Fitting a nanobody to an ArsR family regulator

A lone histidine sits among the acidic side chains and arginines of a helical site on our target, an ArsR family transcriptional regulator from Actinomycetes. The binder is a 117-residue nanobody. All structures and binding outcomes here are computed, not measured.

Target sequence: MDESHLLAVVNARHLVDDLQTIRRGWESKITARRNSAVHRVADLLIKHPVINAQLVSDQLHIAIGNVYRYLDPLVEARIIVELTDQGRNRAWRSPEVLSALDAFTERAGRRALFA

Starting nanobody: EVQLVESGGGLVQPGGSLRLSCAASGGTISDFSVGWFRQAPGKEREFVAAITPRIDFTAYADSVKGRFTISADNSKNTAYLQMNSLKPEDTAVYYCAKGASDDSDDWGQGTLVTVSS

In silico complex, binder last:
Amino acid sequence: MDESHLLAVVNARHLVDDLQTIRRGWESKITARRNSAVHRVADLLIKHPVINAQLVSDQLHIAIGNVYRYLDPLVEARIIVELTDQGRNRAWRSPEVLSALDAFTERAGRRALFA
Amino acid sequence: EVQLVESGGGLVQPGGSLRLSCAASGGTISDFSVGWFRQAPGKEREFVAAITPRIDFTAYADSVKGRFTISADNSKNTAYLQMNSLKPEDTAVYYCAKGASDDSDDWGQGTLVTVSS
């Protein structure tokens, strides 16, 4: 394994650690009951930091009419922020997950650029 | 492999303050998350706080929120846990670890904090 492969592995481990830290931090911010689907939406955000109601419905097998109830606590906790858009194309993003991905990409891109 | 060394533990009165340090070597602290955990005698190790320095993200257990503050100083490659309004319940061996997971591969040796009259 050459140096560039080792650095890629180290950078990937850092991203995983960061995502785990973010998910743990959300536990103290979410006010919903332990068995609420709100927690499953939070888990989904780690993999899909930009979501809409259809994605949540499809991934979690939740009736689409119920999805908004599970997004509300996450908006209140500022875990997600709604994107500015028309009412029909509502989407939400996780600023913290996106920031972790940006930091990972910056490290990976910087090494590729200078290697 | 990251090496982590805790320091700053000691005996303190209830209501007092203490600052713990977690010095890192073998890696740059701004590149990974640092977690603090504690273990009281006869109890399971529990999460206290974590920081992801490059995105300025912090997390706290409910039992310490508002009393403890985690931070990092990149120039010293060190994370800090400022512990204020200490209670006897905070008595424990405090560990820092890479990441915020209970099953981290990289742990410090621990530093003892005793809060008693």

Numbering is sequential along each chain, with no antibody scheme. The binder's CDR1 loop meets that histidine, target His14. CDR2 lies across target Asp18, Ile22 and Glu96, and CDR3 reaches target Asp17 and Arg24. Each variant makes swaps in the parent sequence, meaning the best binder so far.

Binder Ala50 grazes target Thr21, and binder Thr52 rests against target Asp18. Do A50L and T52S make this binder stickier to the target?

Prediction: No, less sticky. No reliable pose emerges, so contacts cannot tell us which swap is responsible.

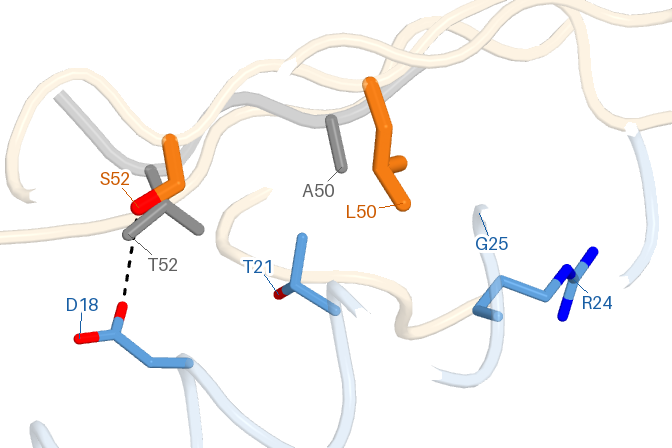
A50L and T52S near target Asp18 and Thr21, with old side chains gray, new ones orange and target residues blue. These views use one predicted model apiece and draw its polar contacts as dashes; only those that persist from model to model count as bonds in the text.

Binder Asp31 makes a backbone hydrogen bond to target His14, while binder Asp102 forms a salt bridge with target Arg24. Does the variant with D31K and D102G lose affinity?

Prediction: Yes, affinity is lost. The pose is uncertain, but giving up acidic residues may suit this arginine-rich site poorly.

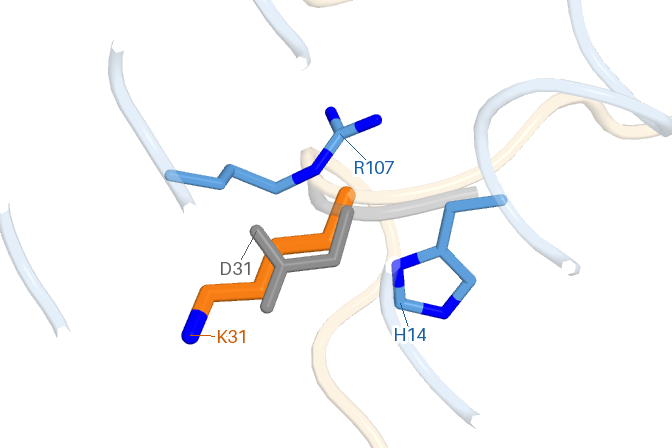
D31K beside target His14 and Arg107.

Binder Thr52 touches target Asp18, and binder Phe57 covers target Thr21, Ile22, Gly25 and Glu96. What happens to affinity when T52I and F57S are introduced?

Prediction: Affinity rises sharply. Ile52 contacts target Asp18, Thr21 and Ile22, while Ser57 hydrogen-bonds to target Glu96. Hydrophobic packing and a polar partner for the glutamate may both help, even though binder Asp102 loses its salt bridge. Both swaps enter the parent sequence.

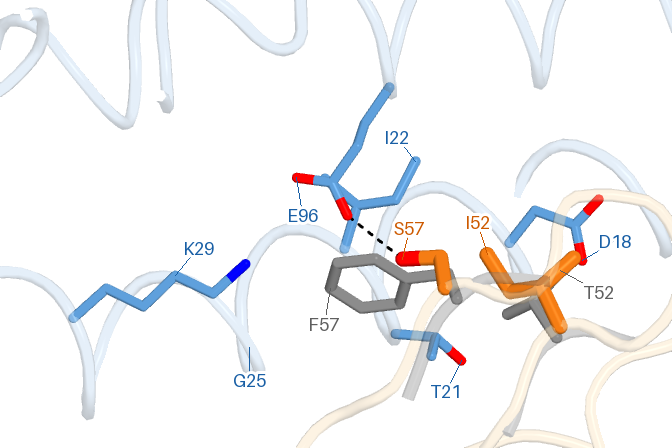
T52I and F57S with target Asp18, Thr21, Ile22 and Glu96.

Binder Ala59 leans on target Arg24. How would A59F change the interaction?

Prediction: It would weaken it. The ring reaches target Ile22, Gly25, Lys29 and Glu96, but CDR1 loses packing against target His14, Asp17 and Arg107. The added bulk may tilt the binder.

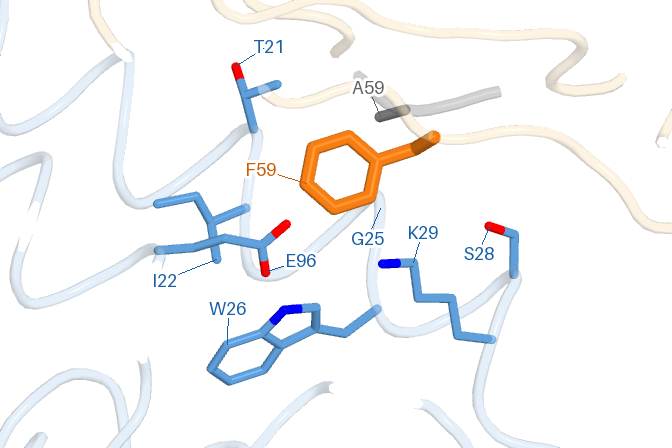
A59F among target Ile22, Gly25, Lys29 and Glu96.

Binder Ile52 sits against target Asp18, Thr21 and Ile22. Binder Arg54 touches target Ala103 and pairs with Glu106, close to the target's Arg107 and Arg110. Consider I52F with R54S. Does the pair raise, lower or preserve binding?

Prediction: It lowers it greatly, leaving no dependable pose. Phenylalanine may be too large here, though the two swaps cannot be separated.

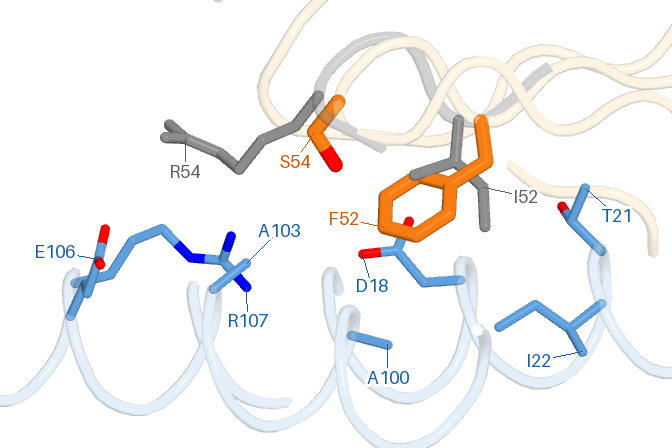
I52F and R54S with target Asp18, Ile22, Glu106 and Arg107.

Binder Asp31 now engages target His14, Arg107 and Arg110. Binder Ser33 touches target Asp17 and hydrogen-bonds to Asp18 and Thr21. Do D31G and S33H make the binder stickier?

Prediction: No, far less sticky. The complex cannot be placed with confidence. Losing the salt bridge to target Arg110 or crowding the serine's niche could each contribute.

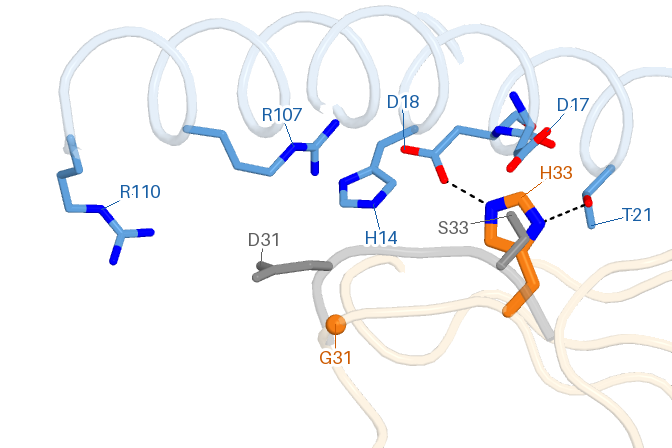
D31G and S33H near target His14, Asp18, Thr21 and Arg110.

Binder Ser57 hydrogen-bonds to target Glu96. Does the S57H variant lose affinity?

Prediction: No, affinity is roughly preserved. Histidine keeps that bond and adds others to the backbone of target Thr21 and Ile22. Elsewhere, binder Arg54 changes partners and CDR1 loses some packing, so gains and losses may cancel. The parent sequence keeps serine.

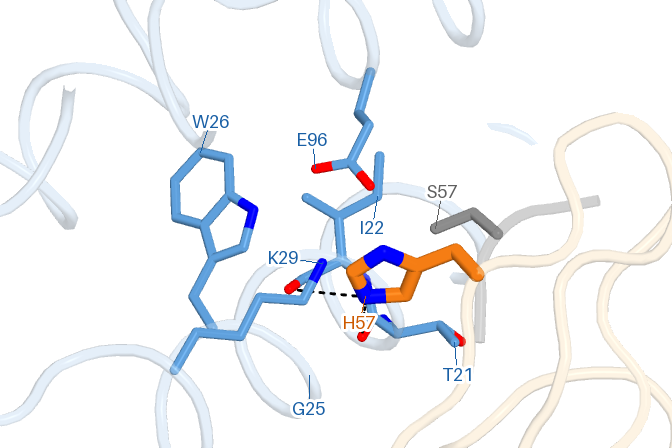
S57H with target Thr21, Ile22, Gly25 and Glu96.

Binder Ser33 contacts target Asp17, Asp18 and Thr21, the last of which binder Ala50 just brushes. What happens to affinity with S33A and A50Q?

Prediction: Affinity falls steeply, and no clear pose remains. Alanine lacks serine's hydrogen-bonding hydroxyl and glutamine needs extra room, either of which might be the cause.

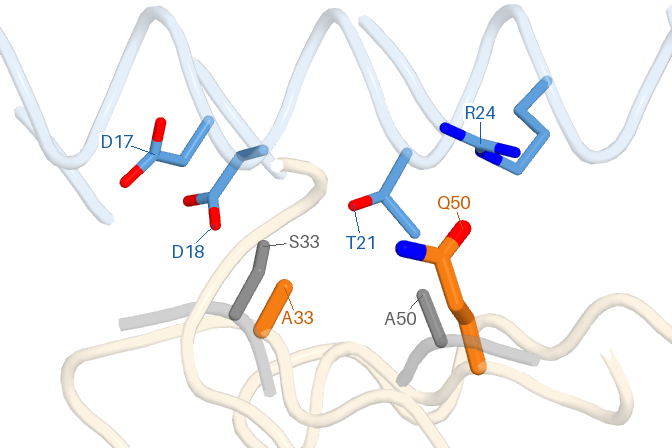
S33A and A50Q beside target Asp17, Asp18, Thr21 and Arg24.

Binder Arg54 pairs with target Glu106 but lies near target Arg107 and Arg110. Binder Ala100 touches target Thr21 and makes a backbone hydrogen bond to Arg24. How would R54G and A100P change the interaction?

Prediction: They would strengthen it greatly. Pro100 keeps the backbone bond and nestles against target Asp17, Gln20 and Thr21, while Gly54 makes no lasting contact. Less charge repulsion and a snugger, stiffer CDR3 are both plausible reasons. Both swaps are carried forward.

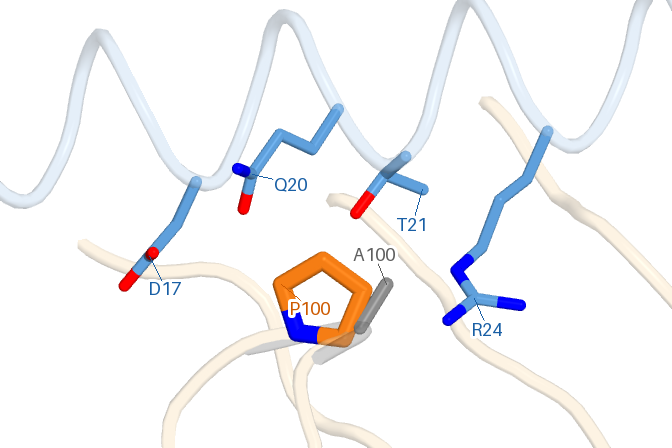
A100P with target Asp17, Gln20, Thr21 and Arg24.

Binder Phe32 lies against target His14. Consider F32Y. Does it raise, lower or preserve binding?

Prediction: It lowers it sharply. Tyr32 only skims target Asp18, and both it and binder Lys98 lose contact with target His14. The extra hydroxyl apparently does not fit this arrangement.

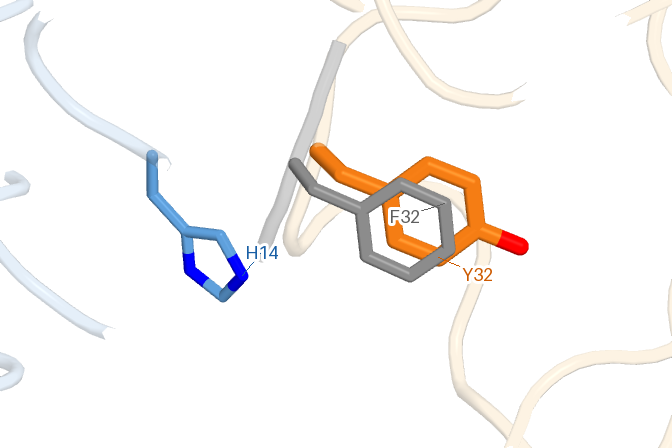
F32Y beside target His14.

Binder Phe32 and Ala59 rest on target His14 and Arg24, respectively. Do F32Q and A59E make the binder stickier?

Prediction: No, much less sticky. Without a trustworthy pose, we can only suspect the missing ring or the larger, charged side chain at binder position 59.

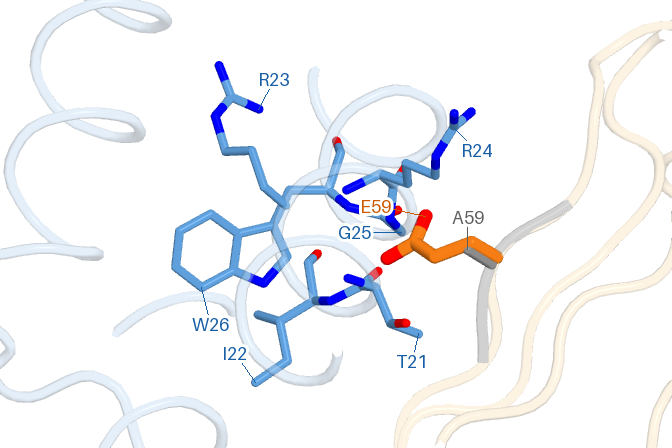
A59E laid onto the parent's pose, near target Ile22, Arg24 and Gly25.

Binder Asp31 contacts target His14, Arg107 and Arg110, and binder Pro100 fits against target Asp17, Gln20 and Thr21. Does the variant with D31W and P100S lose affinity?

Prediction: Yes, a great deal is lost. Trp31 retains only the backbone bond to target His14, and Ser100 hardly reaches proline's partners. The lost salt bridge and thinner packing may both matter.

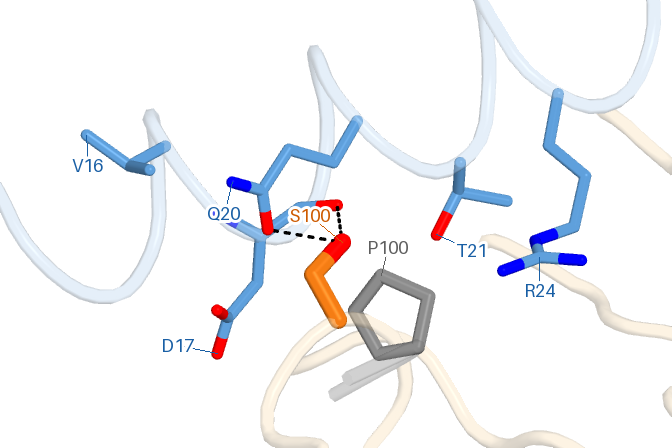
P100S with target Asp17, Gln20, Thr21 and Arg24.

Alongside that packing, binder Pro100 has its backbone bond to target Arg24. What happens to affinity when P100D is introduced alone?

Prediction: Affinity falls a long way. No pose is convincing, but aspartate would probably give up proline's fit and put negative charge next to target Asp17.

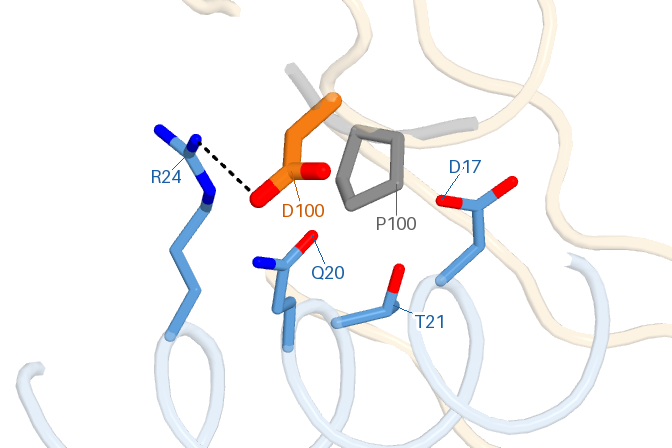
P100D near target Asp17, Gln20, Thr21 and Arg24.

Binder Phe32 meets target His14, while binder Pro100 spans target Asp17, Gln20 and Thr21. How would F32L and P100N change the interaction?

Prediction: They would weaken it severely. Asn100 hydrogen-bonds to target Asp17, Gln20 and Thr21, but binder Leu32 and Lys98 both let go of target His14. The new bonds seem unable to replace what is lost.

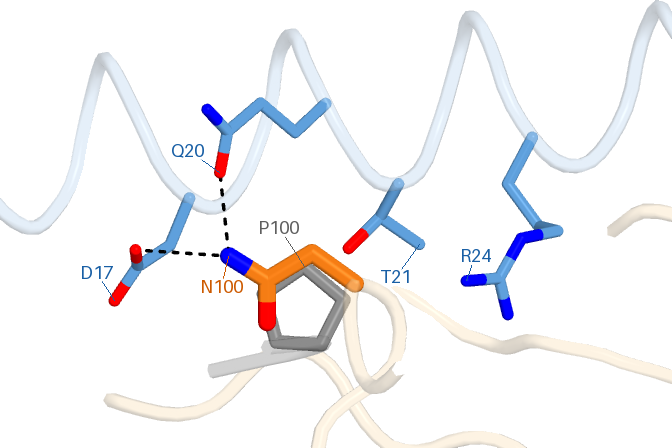
P100N among target Asp17, Gln20, Thr21 and Arg24.

Binder Asp56 has no consistent contact with the target. Consider D56G. Does it raise, lower or preserve binding?

Prediction: It raises it. Gly56 has no stable partner either, so contacts do not explain the gain. Glycine might let CDR2 turn more comfortably. The swap joins the parent sequence.

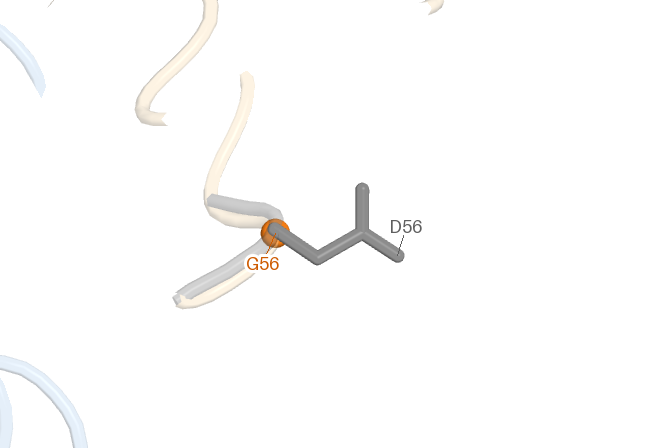
D56G, with no target residue close enough to draw.

Binder Phe32 presses on target His14, and binder Gly99 lightly brushes target Asp17. Do F32K and G99K make the binder stickier?

Prediction: No, far less sticky. The lysines keep those contacts, but binder Lys98 loses its hydrogen bond to target His14, and binder Pro100 slips off target Thr21. Added positive charge near Lys98 may unsettle the loops.

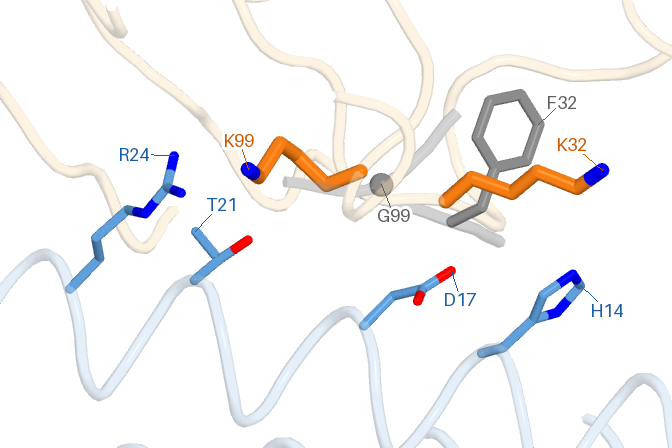
F32K and G99K with target His14, Asp17, Thr21 and Arg24.

The best design overall carries T52I, R54G, D56G, F57S and A100P. It is predicted to bind far better than the start, with a confidently modelled interface.

Final nanobody: EVQLVESGGGLVQPGGSLRLSCAASGGTISDFSVGWFRQAPGKEREFVAAIIPGIGSTAYADSVKGRFTISADNSKNTAYLQMNSLKPEDTAVYYCAKGPSDDSDDWGQGTLVTVSS

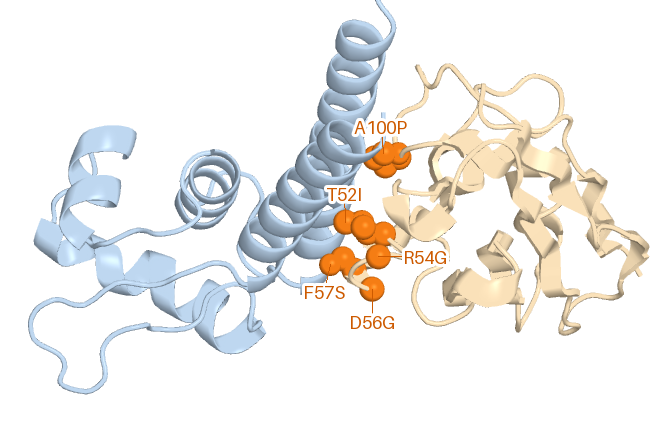
The final complex, with the target pale blue, the binder pale orange and side chains that differ from the start as orange spheres.

The predictions favor a binder that holds target His14 with Phe32, Lys98 and a backbone bond from Asp31, whose charge also pairs with target Arg110. Along the same helix, they favor small, polar Ser33 against target Asp18 and Thr21, hydrophobic Ile52 reaching target Ile22, and Pro100 against target Asp17, Gln20 and Thr21. Untested supporting contacts join binder Phe47, Lys65 and Asp103 to target Arg24, Ser28 and Arg13, respectively.

In CDR2, the predictions favor serine or histidine at 57 facing target Glu96, a small residue at 59, and glycine at 56 and perhaps 54. They argue against tyrosine at binder position 32, phenylalanine at 59 and aspartate at 100. Paired swaps also suggest avoiding other replacements for Phe32, extra bulk at binder positions 33 and 50, and positive charge facing target Arg107 and Arg110.